# Nanobody variants against a Chryseobacterium Aha1-like protein

The target was the Activator of Hsp90 ATPase homolog 1-like protein from Chryseobacterium taklimakanense.

Target sequence: MPLLNFETEINATREKVWDTLWQEESFKAWAPTLNCSYYEGNFQQDSKIYFFGEDRNGMYSFVEKNIPEKEMKFQHLGWINDGEESPQDWENSWETYLLEESSNGTQLKIEVNALDEFADFFSSNYPNMIQKVKELAES

Starting nanobody (numbered sequentially, not by an antibody scheme): QWQLVESGGGLVQAGGSLRLSCTASGFTAPNYIMGWYRQTAGNEREWVAFISPRGWVTYADSVKGRFTISRDNAKNTVYLQMNSLKPEDTAVYYCAAQDIYTFKKSWGQGTPVTVSS

Here is the predicted structure of the unmutated complex.
Amino acid sequence: MPLLNFETEINATREKVWDTLWQEESFKAWAPTLNCSYYEGNFQQDSKIYFFGEDRNGMYSFVEKNIPEKEMKFQHLGWINDGEESPQDWENSWETYLLEESSNGTQLKIEVNALDEFADFFSSNYPNMIQKVKELAES
Amino acid sequence: QWQLVESGGGLVQAGGSLRLSCTASGFTAPNYIMGWYRQTAGNEREWVAFISPRGWVTYADSVKGRFTISRDNAKNTVYLQMNSLKPEDTAVYYCAAQDIYTFKKSWGQGTPVTVSS
């Protein structure tokens, strides 16, 4: 599993960046960069979160950490097929979103421990996603 | 445009076996999760088994130990070997392909399986 890193500096507060990432309306604005249309769940630590495309197909994850304005971490669990969980043995597939204060606002870092079949997807799409998050947070 | 074509369905006695095949045309493996679903009259479609591009398999509890899914990427074909069939396995069986990046799912036309007691 390759470890991938993406980062940008955003001229906005940590609170604004956090809300841009995880509030439903702004999530729906940036998540299509990753072929994701919406989520179901509330990002509560130690709960499941469900990420859907246009239908009830997608993937679901365990929220390992939710430290407001600082860290959101997911352990990826499996597929959703017609609204049904299809658990996978993805023992170490995770991603984390880290916010740090910087002199010009917020440093957003995204670390991904990627399944091999997704490494190119992350490398090709996460730069566009992080730029979209920056644009939304700075507007 | 790509399509899924199933074969191998039919009538079989309880305790018997069938092998379903599903051949995909017009897409590039290995970007798809291939799977089998089944549907009985008056019920929602349920997943039975699926196989990831790298060969990770998952089975519904009701078929675990009796059914085996496999794929031959050179032939763009997925198989469902169904052993120790029971009357409750009677259903229309559908092949499905799900894009691992977009989550879009495409369906075959279905192949009926009847298991008589």
């Amino acid at each position: 599993m390759p470890l991938l890193n993406f980062e940008t500096e955003i001229n906005a507060t940590r609170e604004k960046v956090w809300d841009t990432l995880w509030q439903e309306e702004s999530f729906k604005a940036w998540a299509p960069t990753l072929n994701c249309s919406y989520y179901e769940g509330n990002f509560q630590q130690d709960s499941k979160i469900y990420f859907f495309g246009e239908d009830r197909n997608g993937m679901y994850s365990f929220v390992e950490k939710n430290i407001p304005e600082k860290e959101m971490k997911f352990q990826h669990l499996g597929w959703i097929n017609d609204g049904e969980e299809s658990p996978q043995d993805w023992e170490n597939s995770w991603e984390t979103y880290l916010l740090e204060e910087s002199s010009n606002g917020t440093q957003l870092k995204i670390e991904v421990n990627a399944l091999d079949e997704f490494a190119d997807f992350f490398s090709s799409n996460y730069p566009n996603m992080i730029q979209k998050v920056k644009e939304l947070a700075e507007s | 445009q790509w399509q899924l074509v199933e074969s191998g369905g039919g009538l079989v006695q309880a305790g018997g076996s069938l092998r379903l095949s599903c051949t995909a045309s017009g897409f590039t493996a290995p970007n798809y999760i291939m799977g089998w679903y089944r549907q009985t009259a008056g019920n929602e479609r349920e997943w039975v088994a699926f196989i990831s591009p790298r060969g990770w398999v998952t089975y519904a509890d009701s078929v675990k130990g009796r059914f085996t899914i496999s794929r031959d990427n050179a032939k763009n074909t997925v198989y469902l070997q169904m052993n120790s069939l029971k009357p409750e396995d009677t259903a229309v069986y559908y092949c499905a392909a799900q894009d691992i990046y977009t989550f879009k799912k495409s369906w075959g036309q279905g192949t009926p399986v009847t298991v008589s007691s």

All structures and outcomes here were predicted by computer, and none was tested by experiment.

## CDR3, CDR1 and the target's aromatic patch

The mutation F to N at position 103 lowered predicted affinity relative to the baseline (the best design so far, here the starting nanobody). In CDR3, F103 had rested against target N57, G58, M59 and W79. The mutant could not be placed reliably on the target, so its contacts were unknown, but a small polar amide probably made a poor substitute for a ring beside methionine and tryptophan. F103 was kept.

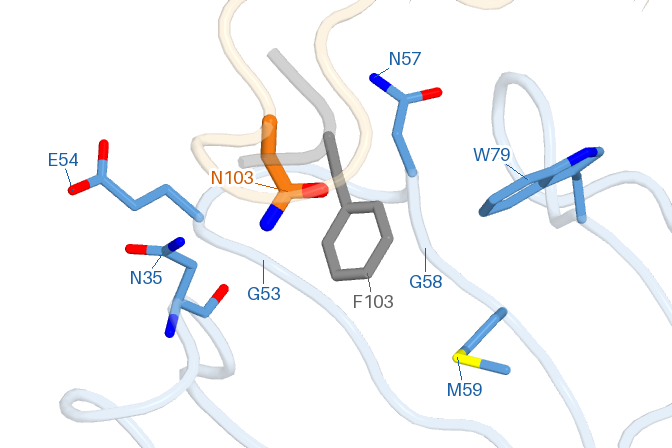
F to N at position 103 near target N57, G58, M59 and W79, with the old side chain in gray, the new one in orange and target residues in blue. In every panel, a dashed line is a polar contact in that particular model; some don't hold up in repeat predictions, and the text doesn't count them.

Given I to L at position 33, Y to N at position 101 and T to L at position 102, the binder was expected to bind worse than the baseline. I33 in CDR1 had leaned on target W79, and T102 in CDR3 on target N35. The binder's Y101 had packed against target F118 and F121, with hydrogen bonds to the backbone of target E117 and from its own backbone to target N35. No dependable structure emerged for the mutant. Losing the ring was a plausible cause, although the three effects could not be separated, and none of the mutations was kept.

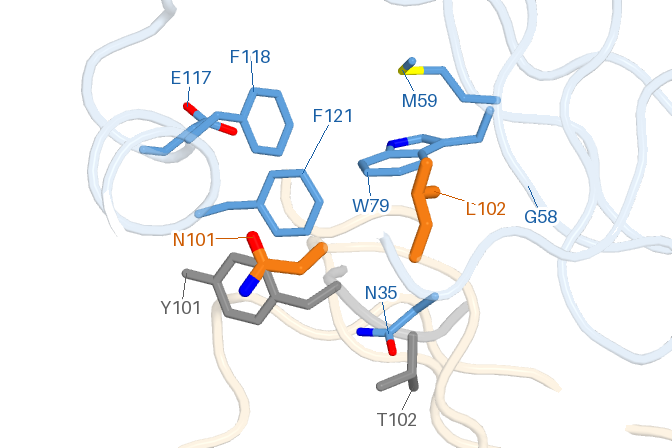
Y to N at position 101 and T to L at position 102, with target N35, E117, F118 and F121.

## Polar contacts of CDR2 and CDR3

Per the model, R to N at position 54 moved binding downward from the baseline. In CDR2, R54 had formed salt bridges with target D116 and E117 and lain against the latter. The mutant's binding position was uncertain, but asparagine, being short and neutral, presumably lacked the reach and charge to engage this acidic pair. R54 stayed.

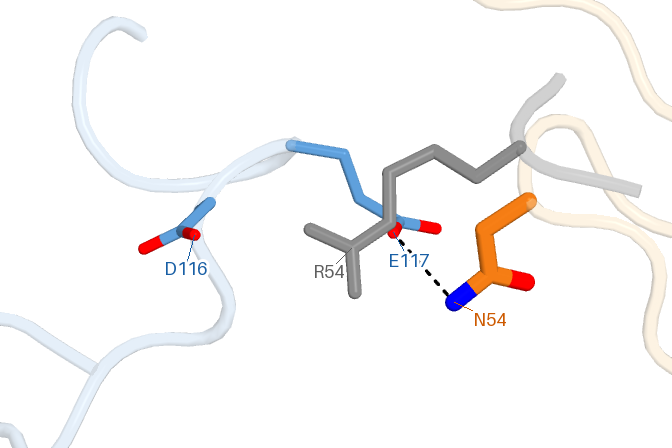
R to N at position 54, with target D116 and E117.

With K to Y at position 105, predicted binding deteriorated against the baseline. K105 in CDR3 had donated a hydrogen bond to target N57. The model settled on no clear complex for the mutant, so it could only be inferred that a large, rigid ring fitted this polar spot less well than a flexible chain. The mutation was dropped.

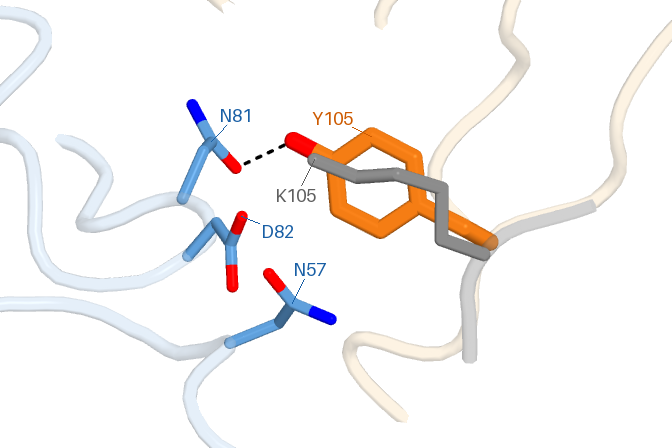
K to Y at position 105, with target N57, N81 and D82.

## CDR2 and the target's Q88 loop

The mutation W to I at position 56 greatly improved predicted affinity over the baseline. In CDR2, W56 had contacted target Q88, D89 and W90. Isoleucine held on to Q88 and D89 but gave up W90, while the binder's R54 gained a salt bridge to target D89. Removing the bulky indole may have given the arginine access to that carboxylate, which would explain how a side chain that touched less could do better. This mutant became the baseline.

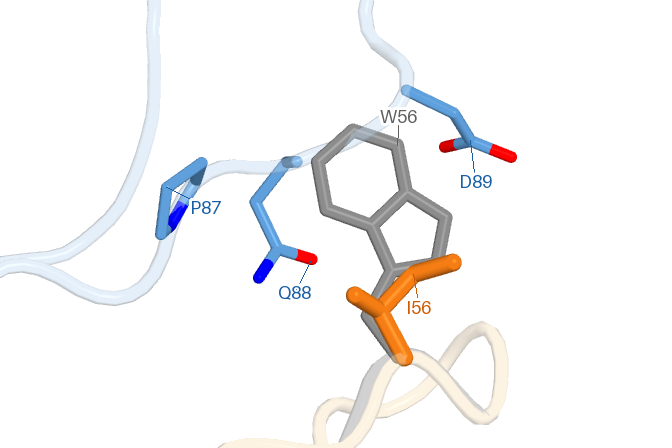
W to I at position 56, with target P87, Q88 and D89.

## The CDRs around target W79 and F118

Given S to M at position 52, Y to N at position 101 and T to Y at position 102, the binder was expected to bind far worse than the baseline. S52 in CDR2 had hydrogen-bonded to target Q88. In CDR3, Y101 had engaged target N35, E117, F118 and F121, whereas T102 had only grazed target N35. The mutant had no trustworthy placement. Methionine could not replace serine's hydroxyl, and position 101 again lost its ring, but no single mutation could be blamed. All three were discarded.

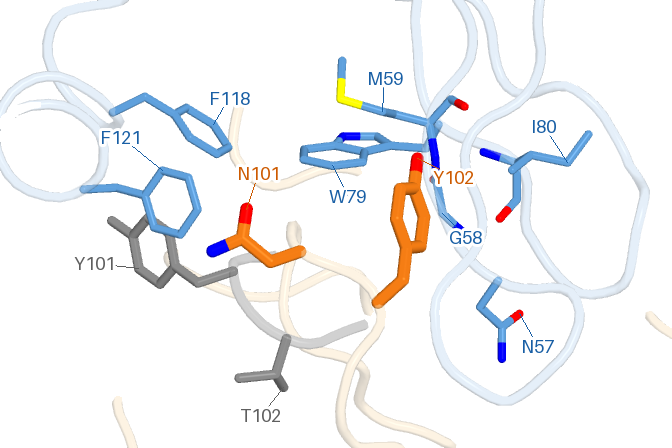
Y to N at position 101 and T to Y at position 102, with target M59, W79, F118 and F121.

Per the model, T to S at position 28, I to T at position 33 and T to K at position 58 together moved binding far below the baseline. In CDR1, position 28 had no consistent target contact before or after, while T33 lost the packing that I33 had made on target W79. In CDR2, the hydrogen bond from T58 to target S86 gave way to a glancing contact between K58 and target D89.

The binder also shifted. Its Q98 gained packing on target W79, and its F103 gained packing on target M59 and a backbone hydrogen bond to target N81. Meanwhile its Y37, W47 and F50 came away from target D82, E84 and N81, respectively. The gains in CDR3 apparently did not offset the losses elsewhere, and the baseline stood.

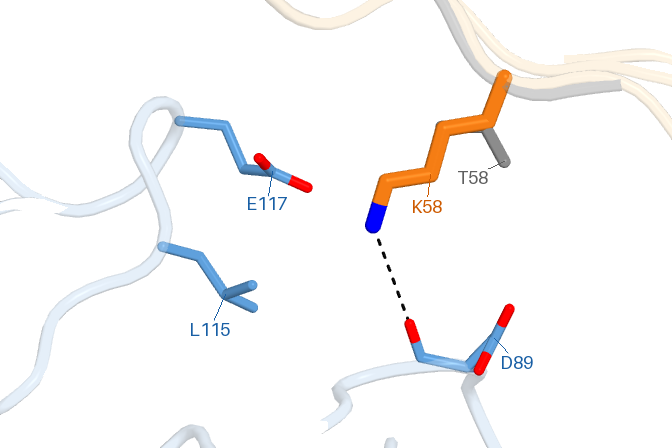
T to K at position 58, with target D89, L115 and E117.

With I to N at position 100, predicted binding deteriorated sharply against the baseline. I100 in CDR3 had packed against both W79 and F118 of the target. The mutant could not be positioned with confidence, but an amide between those rings would probably have shed water without finding hydrogen-bond partners in return. I100 was kept.

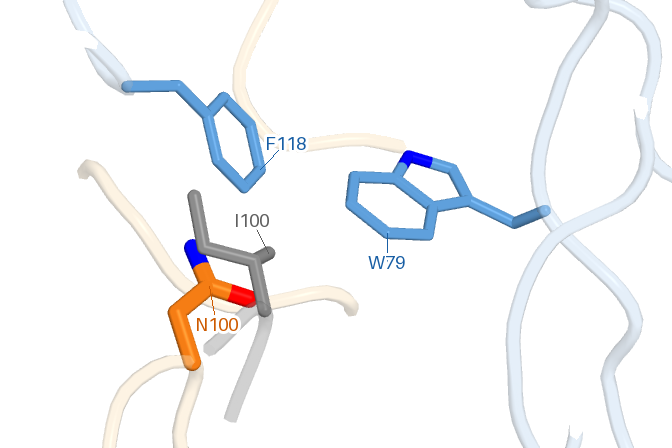
I to N at position 100, with target W79 and F118.

The mutation I to Y at position 100 greatly diminished predicted affinity relative to the baseline. No reliable structure showed whether tyrosine could take over the isoleucine's contacts with target W79 and F118. Aromatic neighbours do not guarantee room for another ring, and tyrosine was likely too large or too flat for this space. The baseline was unchanged.

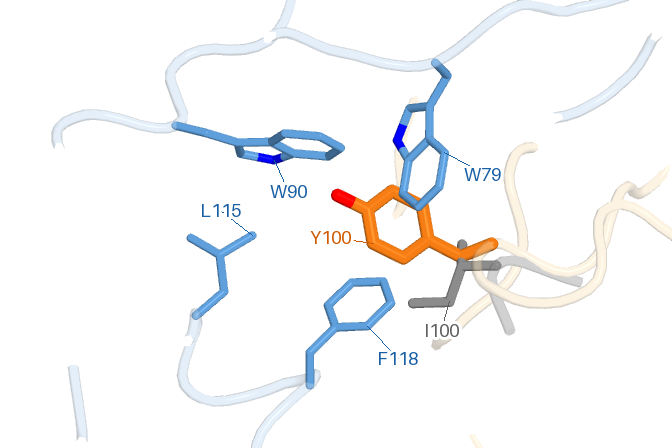
I to Y at position 100, with target W79, W90, L115 and F118.

## The target's E117 helix and the stretch from N81 to Q88

Given Y to F at position 101 and K to I at position 105, both in CDR3, the binder was expected to bind better than the baseline. F101 kept the backbone hydrogen bond to target N35 and the packing on target F118 and F121, but without a hydroxyl it lost the bond to the backbone of target E117. Position 105 traded a hydrogen bond to target N57 for packing on target N81.

The binder settled differently, too. In its framework, Y37 left target D82 and hydrogen-bonded to target N81, while W47 gained a backbone hydrogen bond to target E84 and packing on target S86. In CDR2, F50 lost contact with target N81, and S52 lost its bond to target Q88. The new framework contacts may have outweighed the losses, though neither mutation was tested alone. Both entered the baseline.

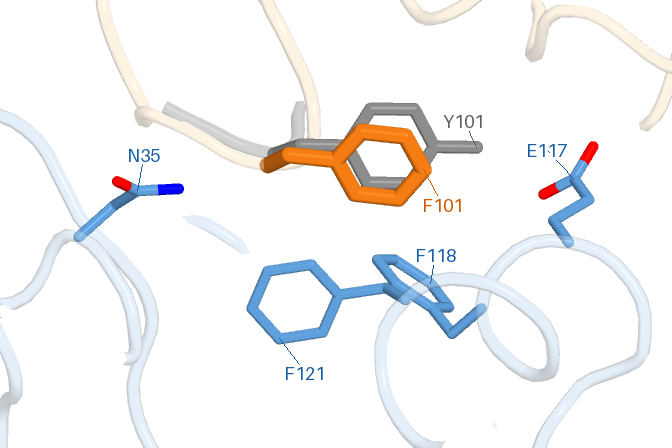
Y to F at position 101, with target N35, E117, F118 and F121.

Per the model, I to N at position 56, T to N at position 58 and F to Y at position 101 moved binding upward from the baseline. In CDR2, I56 had by then only brushed target E117, and N56 did the same. N58 still packed on target Q88 but lacked the hydrogen bond that T58 had made to it. In CDR3, Y101 regained the bond to the backbone of target E117 and kept its contacts with target N35 and F121, though not F118. The restored bond may have helped, as may a polar residue at the lightly engaged position 56, but the contacts did not settle the cause. All three mutations were carried forward.

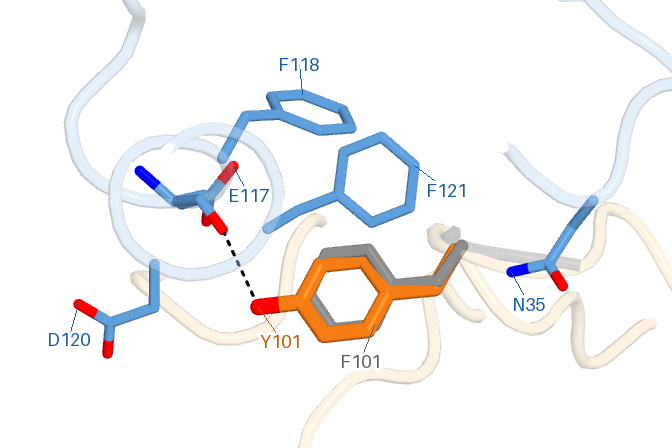
F to Y at position 101, with target N35, E117, F118 and F121.

With F to I at position 50, S to N at position 52 and N to Y at position 58, predicted binding fell far below the baseline. All three lay in CDR2, where F50 had rested on target W79 and S86, S52 had hydrogen-bonded to target E117, and N58 had met target Q88. No convincing complex was obtained. A missing ring at position 50 or crowding at the other two sites could each have contributed, and the set was dropped.

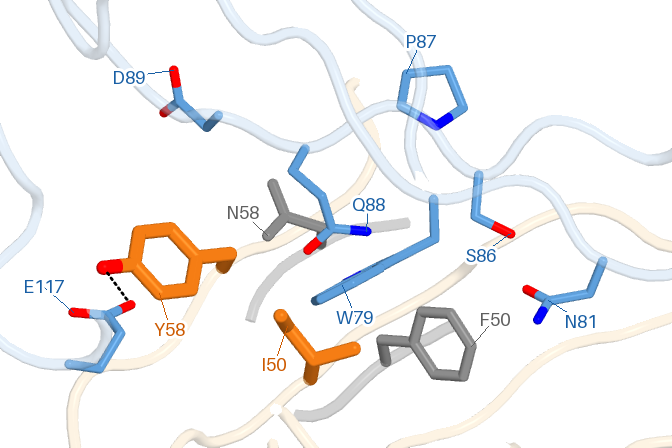
N to Y at position 58 and F to I at position 50, with target W79, S86 and Q88.

The mutation Q to T at position 98 cut predicted affinity steeply relative to the baseline. Q98 in CDR3 had formed a hydrogen bond with target N81. The mutant's placement was unresolved, but the shorter, branched threonine probably could not span the same distance. Q98 stayed.

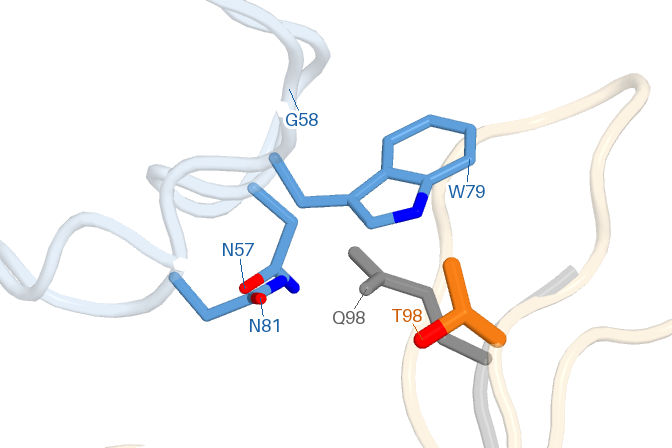
Q to T at position 98, with target N57, G58, W79 and N81.

## The CDR3 tip and its surroundings

Given I to L at position 100, the binder was expected to bind about as well as the baseline. Leucine packed on target W79 and F118 as isoleucine had, although the binder's neighbouring Y101 lost its hydrogen bond to the backbone of target E117. Set beside the asparagine and tyrosine mutants, this suggested that moderate size and aliphatic character mattered more here than exact branching. The baseline kept I100.

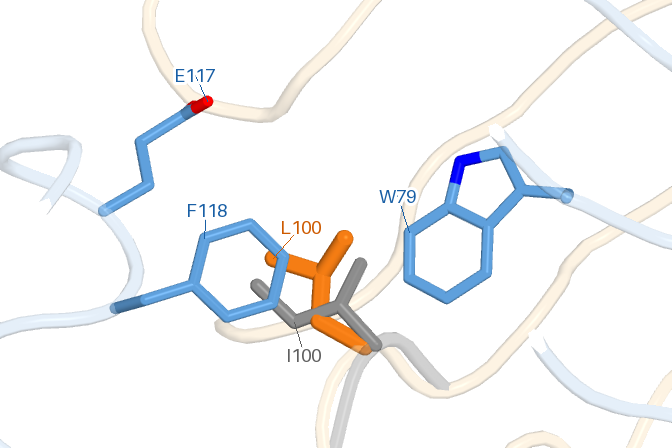
I to L at position 100, with target W79, E117 and F118.

Per the model, V to P at position 57, Y to H at position 101 and I to K at position 105 moved binding sharply downward from the baseline. V57 in CDR2 had only skimmed target D89, and I105 had made light contact with target N57 and N81. The binder's Y101 had hydrogen-bonded to target N35 and E117 and packed on target F121. The model found no credible arrangement for the mutant. Proline may have distorted CDR2, histidine may have lacked tyrosine's reach, or lysine may have suited the shifted binder poorly. None was kept.

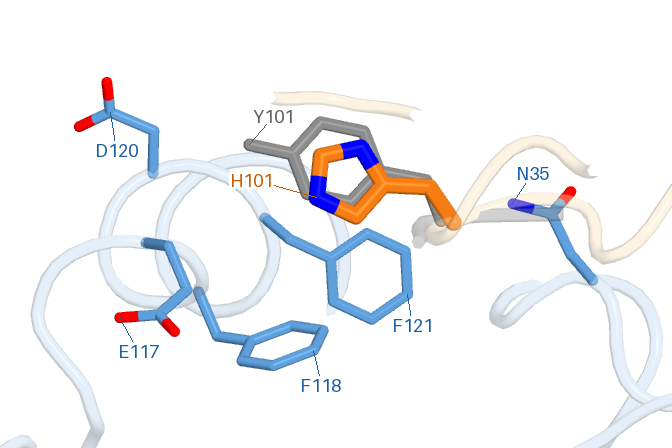
Y to H at position 101, with target N35, E117, F118 and F121.

## The whole interface

The best design overall differed from the start by W to N at position 56, T to N at position 58 and K to I at position 105. It was predicted to bind far better than the starting nanobody, and its interface was modelled with confidence.

Final sequence: QWQLVESGGGLVQAGGSLRLSCTASGFTAPNYIMGWYRQTAGNEREWVAFISPRGNVNYADSVKGRFTISRDNAKNTVYLQMNSLKPEDTAVYYCAAQDIYTFKISWGQGTPVTVSS

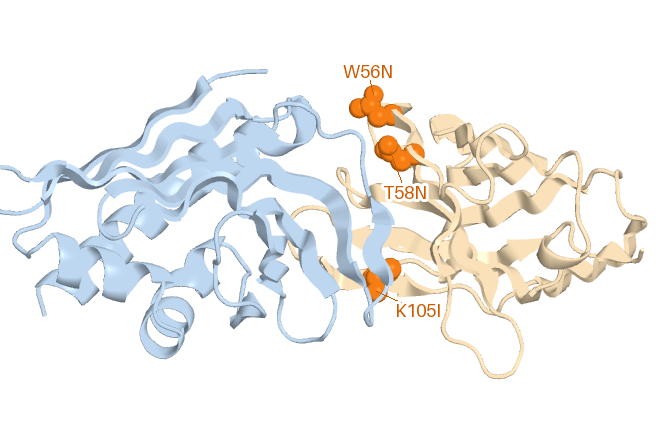
The final complex, with the target in pale blue, the binder in pale orange and side chains that differ from the start as orange spheres.

The predictions favored a binder that surrounded target W79 with nonpolar side chains: I33, F50, I100 and F103. Position 100 called for a medium aliphatic residue, isoleucine or leucine, and position 103 did better with its ring than with an amide. At position 101, every baseline had tyrosine or phenylalanine against target F121, with tyrosine adding a bond to the backbone of target E117.

Around that core, the predictions favored long polar side chains: binder R54 beside the acidic target D116 and E117, and binder Q98 reaching target N81. The best design also had hydrogen bonds from its Y37, W47 backbone and S52 to target N81, E84 and E117, respectively. Position 56 did best with something smaller than tryptophan, while the binder's N56, N58 and I105 were supported only in combination with other mutations.

The choices to avoid, by these predictions, were tryptophan at binder position 56, asparagine at 54, 100 or 103, threonine at 98, and tyrosine at 100 or 105. Replacing the binder's I33, F50 or S52, or placing proline at 57 or asparagine or histidine at 101, was also disfavored, though only in mutants that carried several changes.